Mutating an antibody Fv against the chaperone modulatory protein CbpM

The target, CbpM from Alphaproteobacteria: MMRVDEIVEQIETLQRSDLDAWISEALISPQEDAGTLFFSEMECARIRLICTLHYELEIDAETVPVVLSLVDQLHQTRQRLLKLTAAVAAQDKAVQAAILAAIDLGDGIDEKS

The starting Fv, heavy and light variable domains: VH: QVQLVQSGAEVKKPGSSVKVSCKASGGSISDNAVSWVRQAPGQGLEWMGWISASRGKKNYAQKFQGRVIITADESSNTAYMELNSLKSEDTAVYYCAKADRKGGGRRVSSARAPFDIWGQGTMVTVSS VL: DIVLTQTPLSLPVSLGDQASISCRSSQSPNDYDIFNNVHWYLQKPGQSPKLLIYKTSNRASGVPDRFSGSGSGTDFTLKISRVEAEDLGVYFCSQVSPLPETTFGAGTKLELK

Modelled complex:
Amino acid sequence: MMRVDEIVEQIETLQRSDLDAWISEALISPQEDAGTLFFSEMECARIRLICTLHYELEIDAETVPVVLSLVDQLHQTRQRLLKLTAAVAAQDKAVQAAILAAIDLGDGIDEKS
Amino acid sequence: QVQLVQSGAEVKKPGSSVKVSCKASGGSISDNAVSWVRQAPGQGLEWMGWISASRGKKNYAQKFQGRVIITADESSNTAYMELNSLKSEDTAVYYCAKADRKGGGRRVSSARAPFDIWGQGTMVTVSS
Amino acid sequence: DIVLTQTPLSLPVSLGDQASISCRSSQSPNDYDIFNNVHWYLQKPGQSPKLLIYKTSNRASGVPDRFSGSGSGTDFTLKISRVEAEDLGVYFCSQVSPLPETTFGAGTKLELK
Repeated sequence: MMRVDEIVEQIETLQRSDLDAWISEALISPQEDAGTLFFSEMECARIRLICTLHYELEIDAETVPVVLSLVDQLHQTRQRLLKLTAAVAAQDKAVQAAILAAIDLGDGIDEKS
Repeated sequence: QVQLVQSGAEVKKPGSSVKVSCKASGGSISDNAVSWVRQAPGQGLEWMGWISASRGKKNYAQKFQGRVIITADESSNTAYMELNSLKSEDTAVYYCAKADRKGGGRRVSSARAPFDIWGQGTMVTVSS
Repeated sequence: DIVLTQTPLSLPVSLGDQASISCRSSQSPNDYDIFNNVHWYLQKPGQSPKLLIYKTSNRASGVPDRFSGSGSGTDFTLKISRVEAEDLGVYFCSQVSPLPETTFGAGTKLELK
């Protein structure tokens, strides 16, 4: 967890006004504890990405949300795939084999029995 | 073209403080952030912190928080690192280092850039 | 915290040999760290470190083309196609992550057999 003023100090290029705008636009969401605003480590990583896009790659403020949306969709897709893979691995071998056979149907090659 | 020249070697007693200077020539100390890195004898490199005088920002590695003070004086074109409450394990060569910023606008971070320019190092020996 | 593990710690060579040095980050890639990079420095005996490779694969000014860097994610490599006497010394990799710290590997000593 990191205070809002701390992350502005730790990132050389980050302007507080830009950070405040990103919060107001819901691109990042601080947590509140005892009247103080904090960012999780995941949100700090997200802020670092926005800083790279905006300051280093010079992506304009209207385009940054589009890139973030794409990254978020990629993350959600990867997490769903990991959960599905774990669920398949937890099944007995007969169920796993049936799933693999169904996937192989679309490849135009011999089906596994 | 930019060069960093550091102050001379020092021998200190435990519990005391040291202040190492790092003077820029051929360019301004404030053009890029200045980082401080130390190397104990026979050991690797350890980052201590940075100062960006042009942006009025500084940051310290957590290990040194509360013991290190990094400052810059633009009028003398010199950065300083002060380490307090010295221990024998603080015996090391202390380097200042900075990026040689190329073509990037004021929006490009220099504190996270690679270190192109290094001072010659300052040996600080803490002996009990 | 991030740990950079360099292998080998000591690399004895003959002049003219090819040399390869590995740098592995303890940080797992995440969707927000899409710009993971390492830098490589050479420290000759009695000298300050000098930048050799930046952003994984870019040679610093004046660095001969026998030096090359590669890698992605958590695994990075520095290669020297033909070692010369001036290449002897200790090689360090570095990574800027997490905020605000720069992390260095422990070093690889390139030395004559």

The site combines a target loop, I11 to Q15, with helical surface that includes A45, R46, R48 and L49. At the start, heavy CDR-H2 and CDR-H3 surround the target's E12, while light Y32 and F35 of CDR-L1 lie against the helices. Numbering is sequential along each chain. All structures and effects here are computed, and none has been confirmed by experiment. Each mutant is compared with the parent, meaning the best design so far.

One would expect the heavy R107Y mutant to bind more weakly than the parent. This CDR-H3 arginine hydrogen bonds to the backbone of target H54. Tyrosine is stiffer and uncharged, and may be unable to reach the same spot, but the mutant has no reliable pose in which to check that.

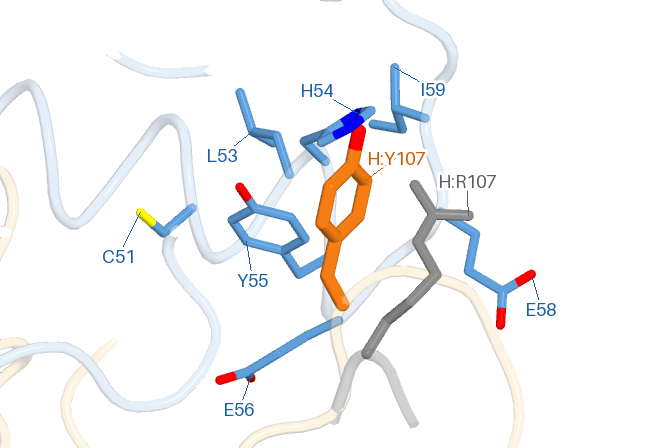
Heavy R107Y, overlaid on the parent's pose near target H54, Y55 and E56, with the old side chain gray, the new one orange and target residues blue. Dashes in these pictures mark polar contacts in a single prediction; the text counts only contacts that most of the models share.

With heavy R107W in place, the target is predicted to be engaged far worse than by the parent. Again the arginine that reaches the H54 backbone is gone, and the complex cannot be placed with confidence. The larger ring does more harm, which suggests that aromatic bulk is awkward here.

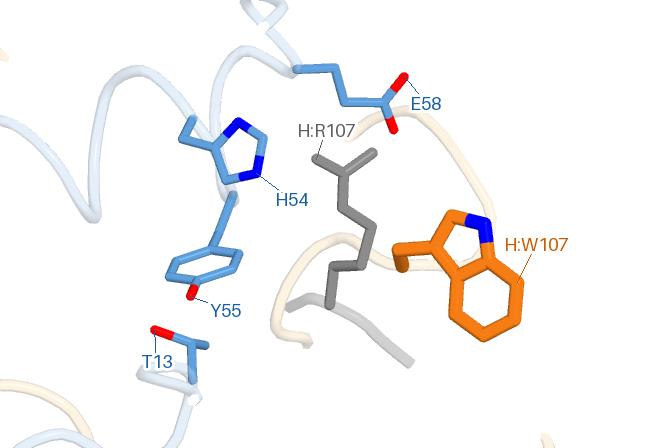
Heavy R107W with target T13, H54, Y55 and E58.

Against the target, the heavy S110N mutant is predicted to perform worse than the parent. S110, also in CDR-H3, hydrogen bonds to target E12 through both its backbone and its hydroxyl. Asparagine can donate hydrogen bonds too, but its extra length probably puts the donor in the wrong place. Its own contacts are uncertain.

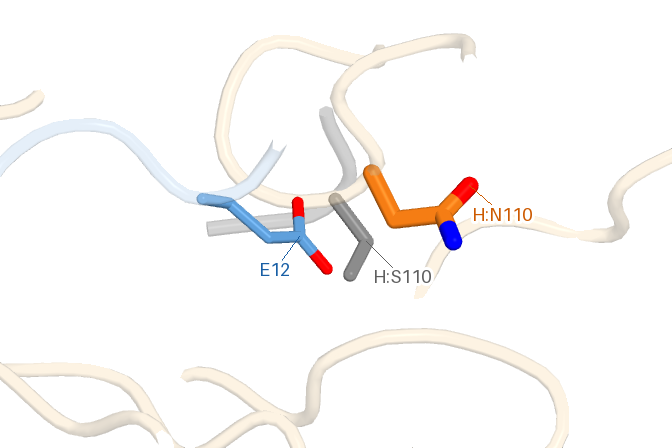
Heavy S110N beside target E12.

Heavy S52K should, by the prediction, bind far more weakly than the parent. This CDR-H2 serine sits against target E12 and hydrogen bonds to it. A lysine next to a glutamate sounds attractive, yet no dependable pose emerges. My reading is that the crowded space around E12 has room only for something short.

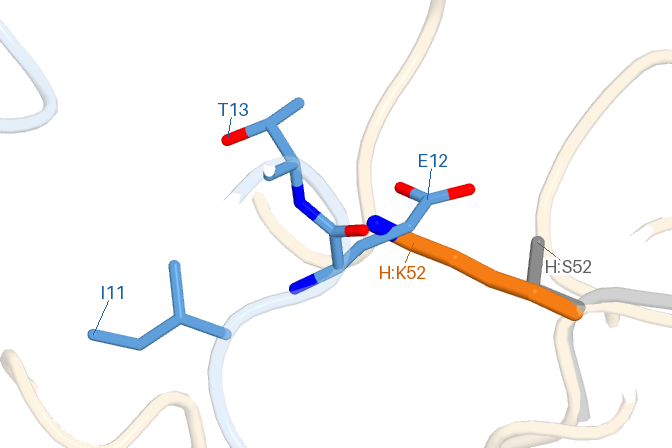
Heavy S52K, overlaid on the parent's pose, with target I11, E12 and T13.

With heavy S110P, modelled engagement is worse than the parent's. Proline has neither a hydroxyl nor a backbone NH, so it cannot donate to target E12 as serine does, and it constrains the loop as well. The pose is unresolved, but together with S110N this points to a need for serine's particular geometry.

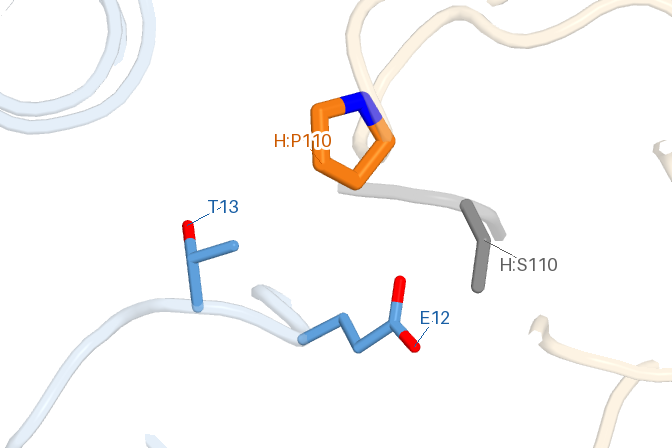
Heavy S110P, overlaid on the parent's pose, with target E12 and T13.

The heavy N59L mutant is predicted to perform far worse than the parent. N59, in CDR-H2, rests against target Q10. Leucine is about the same size but has no polar group, so it may be a poor neighbour for glutamine and the nearby backbone. With no trustworthy pose, the contacts leave the size of the drop unexplained.

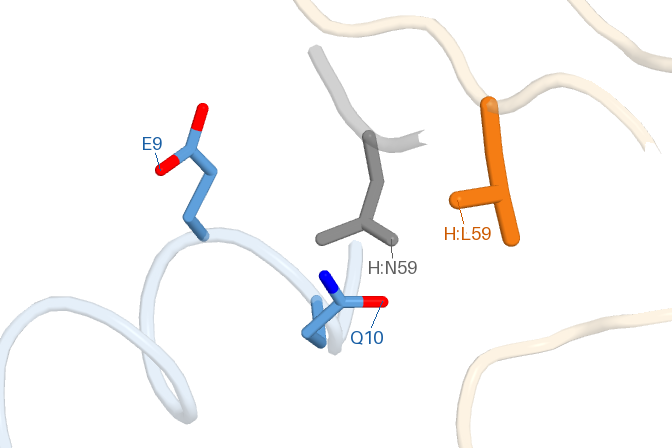
Heavy N59L with target E9 and Q10.

One would expect heavy S52P to bind far more weakly than the parent. It removes the hydroxyl that bonds to target E12 and may distort CDR-H2, and the binding mode becomes uncertain. Both a long and a compact replacement fare badly, so position 52 seems to need a small donor.

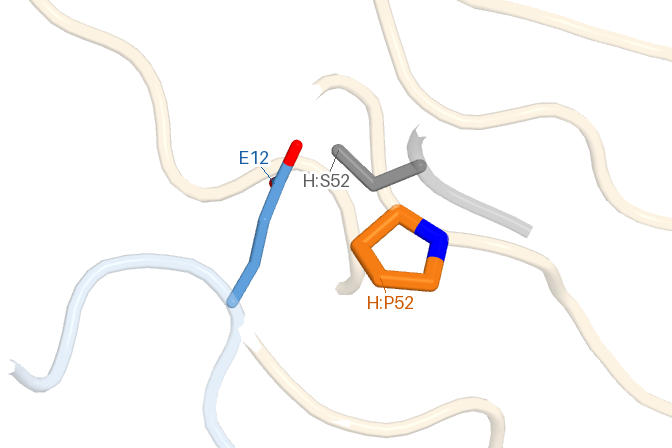
Heavy S52P, overlaid on the parent's pose, next to target E12.

With heavy R55Y in place, the target is predicted to be engaged better than by the parent. The CDR-H2 arginine forms a salt bridge with target E12. Tyrosine gives that up and lies against both E12 and T13. Elsewhere, heavy N59 gains a hydrogen bond to the backbone of target E9, and heavy R106 gains contact and a salt bridge with target E58. E12 already has plenty of polar partners, so a ring covering the loop may be worth more than another charge. This mutant becomes the parent.

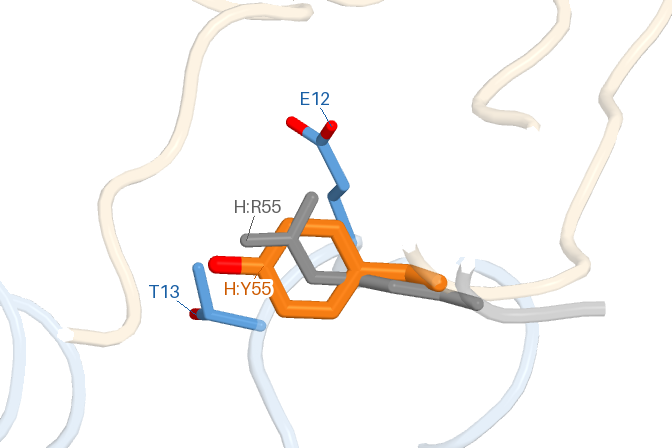
Heavy R55Y with target E12 and T13.

Heavy V108A is predicted to outperform that new parent. The CDR-H3 valine only grazes target E12 and T13, and alanine likewise just brushes target T13, Y55 and E56. The larger changes are elsewhere. Light L99 comes to rest on target I11, while heavy R106 loses its salt bridge to E58 and heavy R107 loses its packing and hydrogen bond at target T13. A smaller side chain may let the Fv settle differently, though the contacts give no clear reason for a net gain. The mutation is kept.

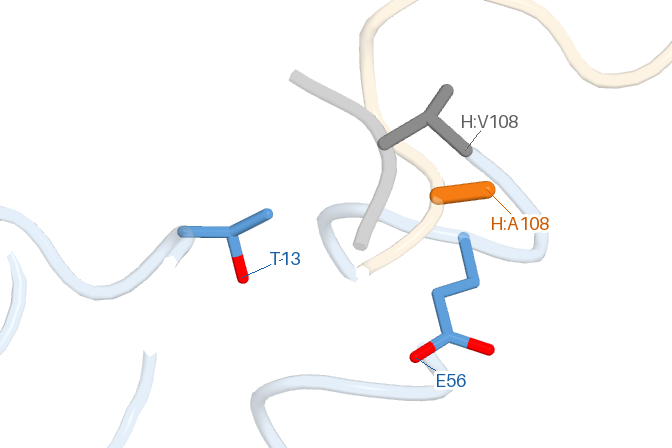
Heavy V108A with target T13 and E56.

One would expect light P100D to bind more tightly than the parent. The CDR-L3 proline simply leans on target Q10, whereas aspartate forms a salt bridge with target R48 and a hydrogen bond to the E12 backbone. The neighbours rearrange: light D33 gives up its own salt bridge to R48, light L99 loses contact with R48, and heavy N59 shifts its hydrogen bond from the backbone of E9 to that of Q10. Heavy R112 now lies against R48, a like-charge pairing that the aspartate may help offset. The likely advantage is that a single side chain grips both the target's loop and its helix. This mutation is carried forward too.

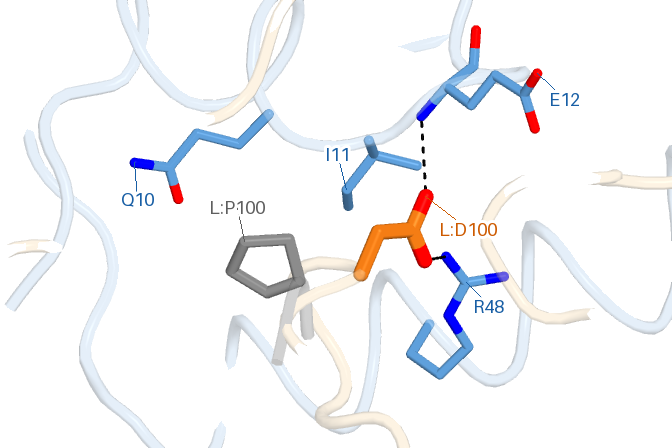
Light P100D with target Q10, I11, E12 and R48.

With light P98V, the target is predicted to be engaged about as well as by the parent. This CDR-L3 proline touches target R48 and hydrogen bonds to it through its backbone. Valine lacks that bond but contacts C44, A45 and R48, while light F35 loses touch with target L57. The gains and losses appear to cancel, and proline stays.

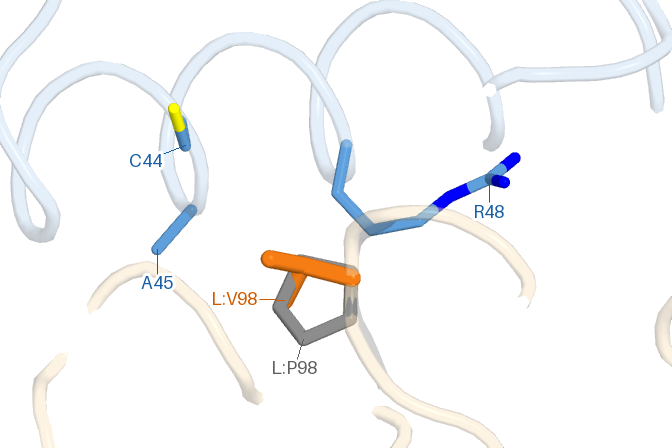
Light P98V with target C44, A45 and R48.

The heavy R107L mutant is predicted to perform on par with the parent. By now the arginine rests on target Y55 and no longer bonds to H54. Leucine makes no lasting contact with the target, so the arginine seems to contribute little in this setting. The earlier aromatics were tried on a different parent, so their cost could reflect their bulk, the H54 bond, or both. The parent is unchanged.

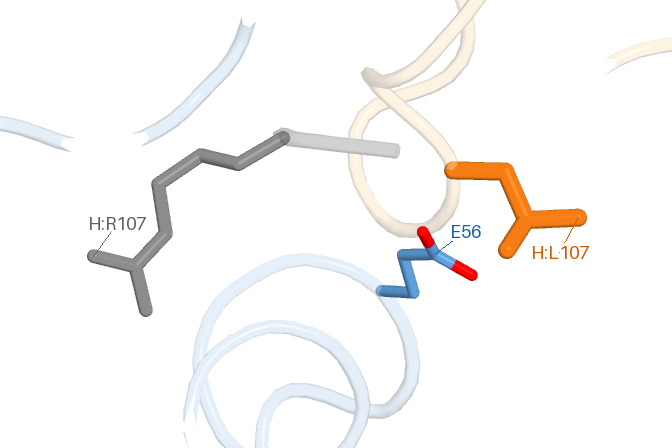
Heavy R107L near target E56, with the parent overlaid on the mutant's pose.

One would expect light D100N to bind far more weakly than the parent. Asparagine keeps the shape of aspartate but drops the charge. The R48 salt bridge and the bond to the E12 backbone both vanish, leaving only glancing contact with target Q10, I11 and E12. Heavy N59 also lets go of Q10, and light P98 loses its hydrogen bond to R48. This argues that the carboxylate itself organizes this part of the interface, and aspartate stays.

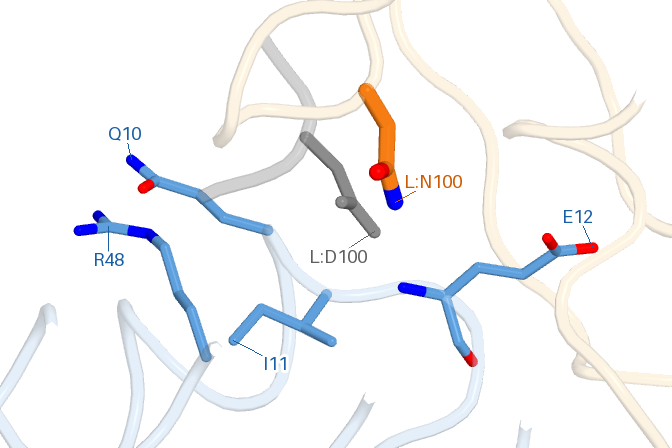
Light D100N with target Q10, I11, E12 and R48.

With heavy K58S, modelled engagement is about the same as the parent's. The CDR-H2 lysine hardly reaches target E9, and the serine mutant hydrogen bonds to E9 through its backbone. That bond brings no evident benefit, and the side chain here probably matters little. The mutation is not kept.

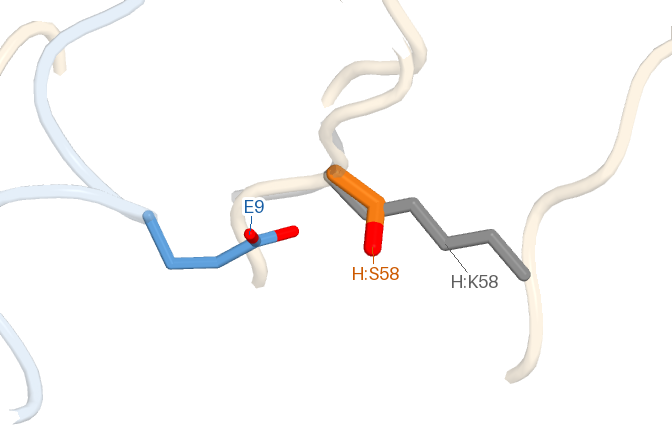
Heavy K58S beside target E9.

The best design overall carries heavy R55Y, heavy V108A and light P100D. It has a confidently modelled interface and is predicted to bind far better than the starting Fv.

Its sequence: VH: QVQLVQSGAEVKKPGSSVKVSCKASGGSISDNAVSWVRQAPGQGLEWMGWISASYGKKNYAQKFQGRVIITADESSNTAYMELNSLKSEDTAVYYCAKADRKGGGRRASSARAPFDIWGQGTMVTVSS VL: DIVLTQTPLSLPVSLGDQASISCRSSQSPNDYDIFNNVHWYLQKPGQSPKLLIYKTSNRASGVPDRFSGSGSGTDFTLKISRVEAEDLGVYFCSQVSPLDETTFGAGTKLELK

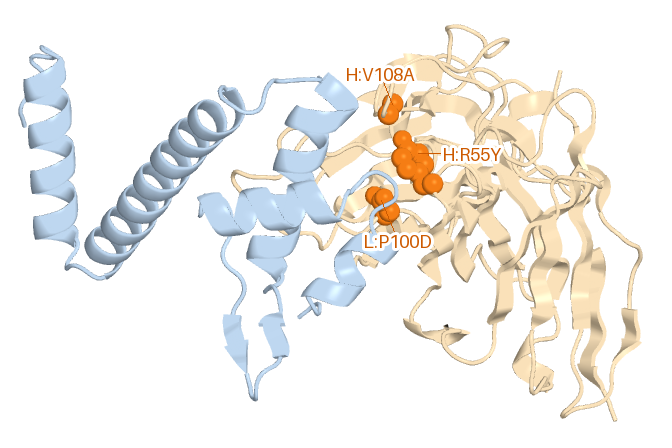
The final complex, with the target pale blue, the Fv pale orange and side chains that differ from the start as orange spheres.

So what does CbpM want? The predictions favor small hydrogen bond donors around its E12, especially serine at heavy 52 and 110, with a tyrosine at heavy 55 covering E12 and T13. They favor asparagine over leucine at heavy 59, alanine over valine at heavy 108, and an acid at light 100 linking target R48 to the E12 backbone.

Other modelled contacts were never tested by mutation. Heavy W50, S109 and A111 help enclose E12, and heavy K57 bonds to the backbone of that stretch. Light Y32, I34, F35 and L99 supply aromatic and aliphatic surface to the target around I11, A45, L49 and V71, and light D31 pairs with target H75 and R78.

The changes the predictions disfavor are longer side chains or proline at heavy 52 and 110, a hydrophobic replacement at heavy 59, loss of the charge at light 100 and, at least in the starting design, aromatics at heavy 107. Heavy K58S, heavy R107L and light P98V look tolerable but offer no predicted gain.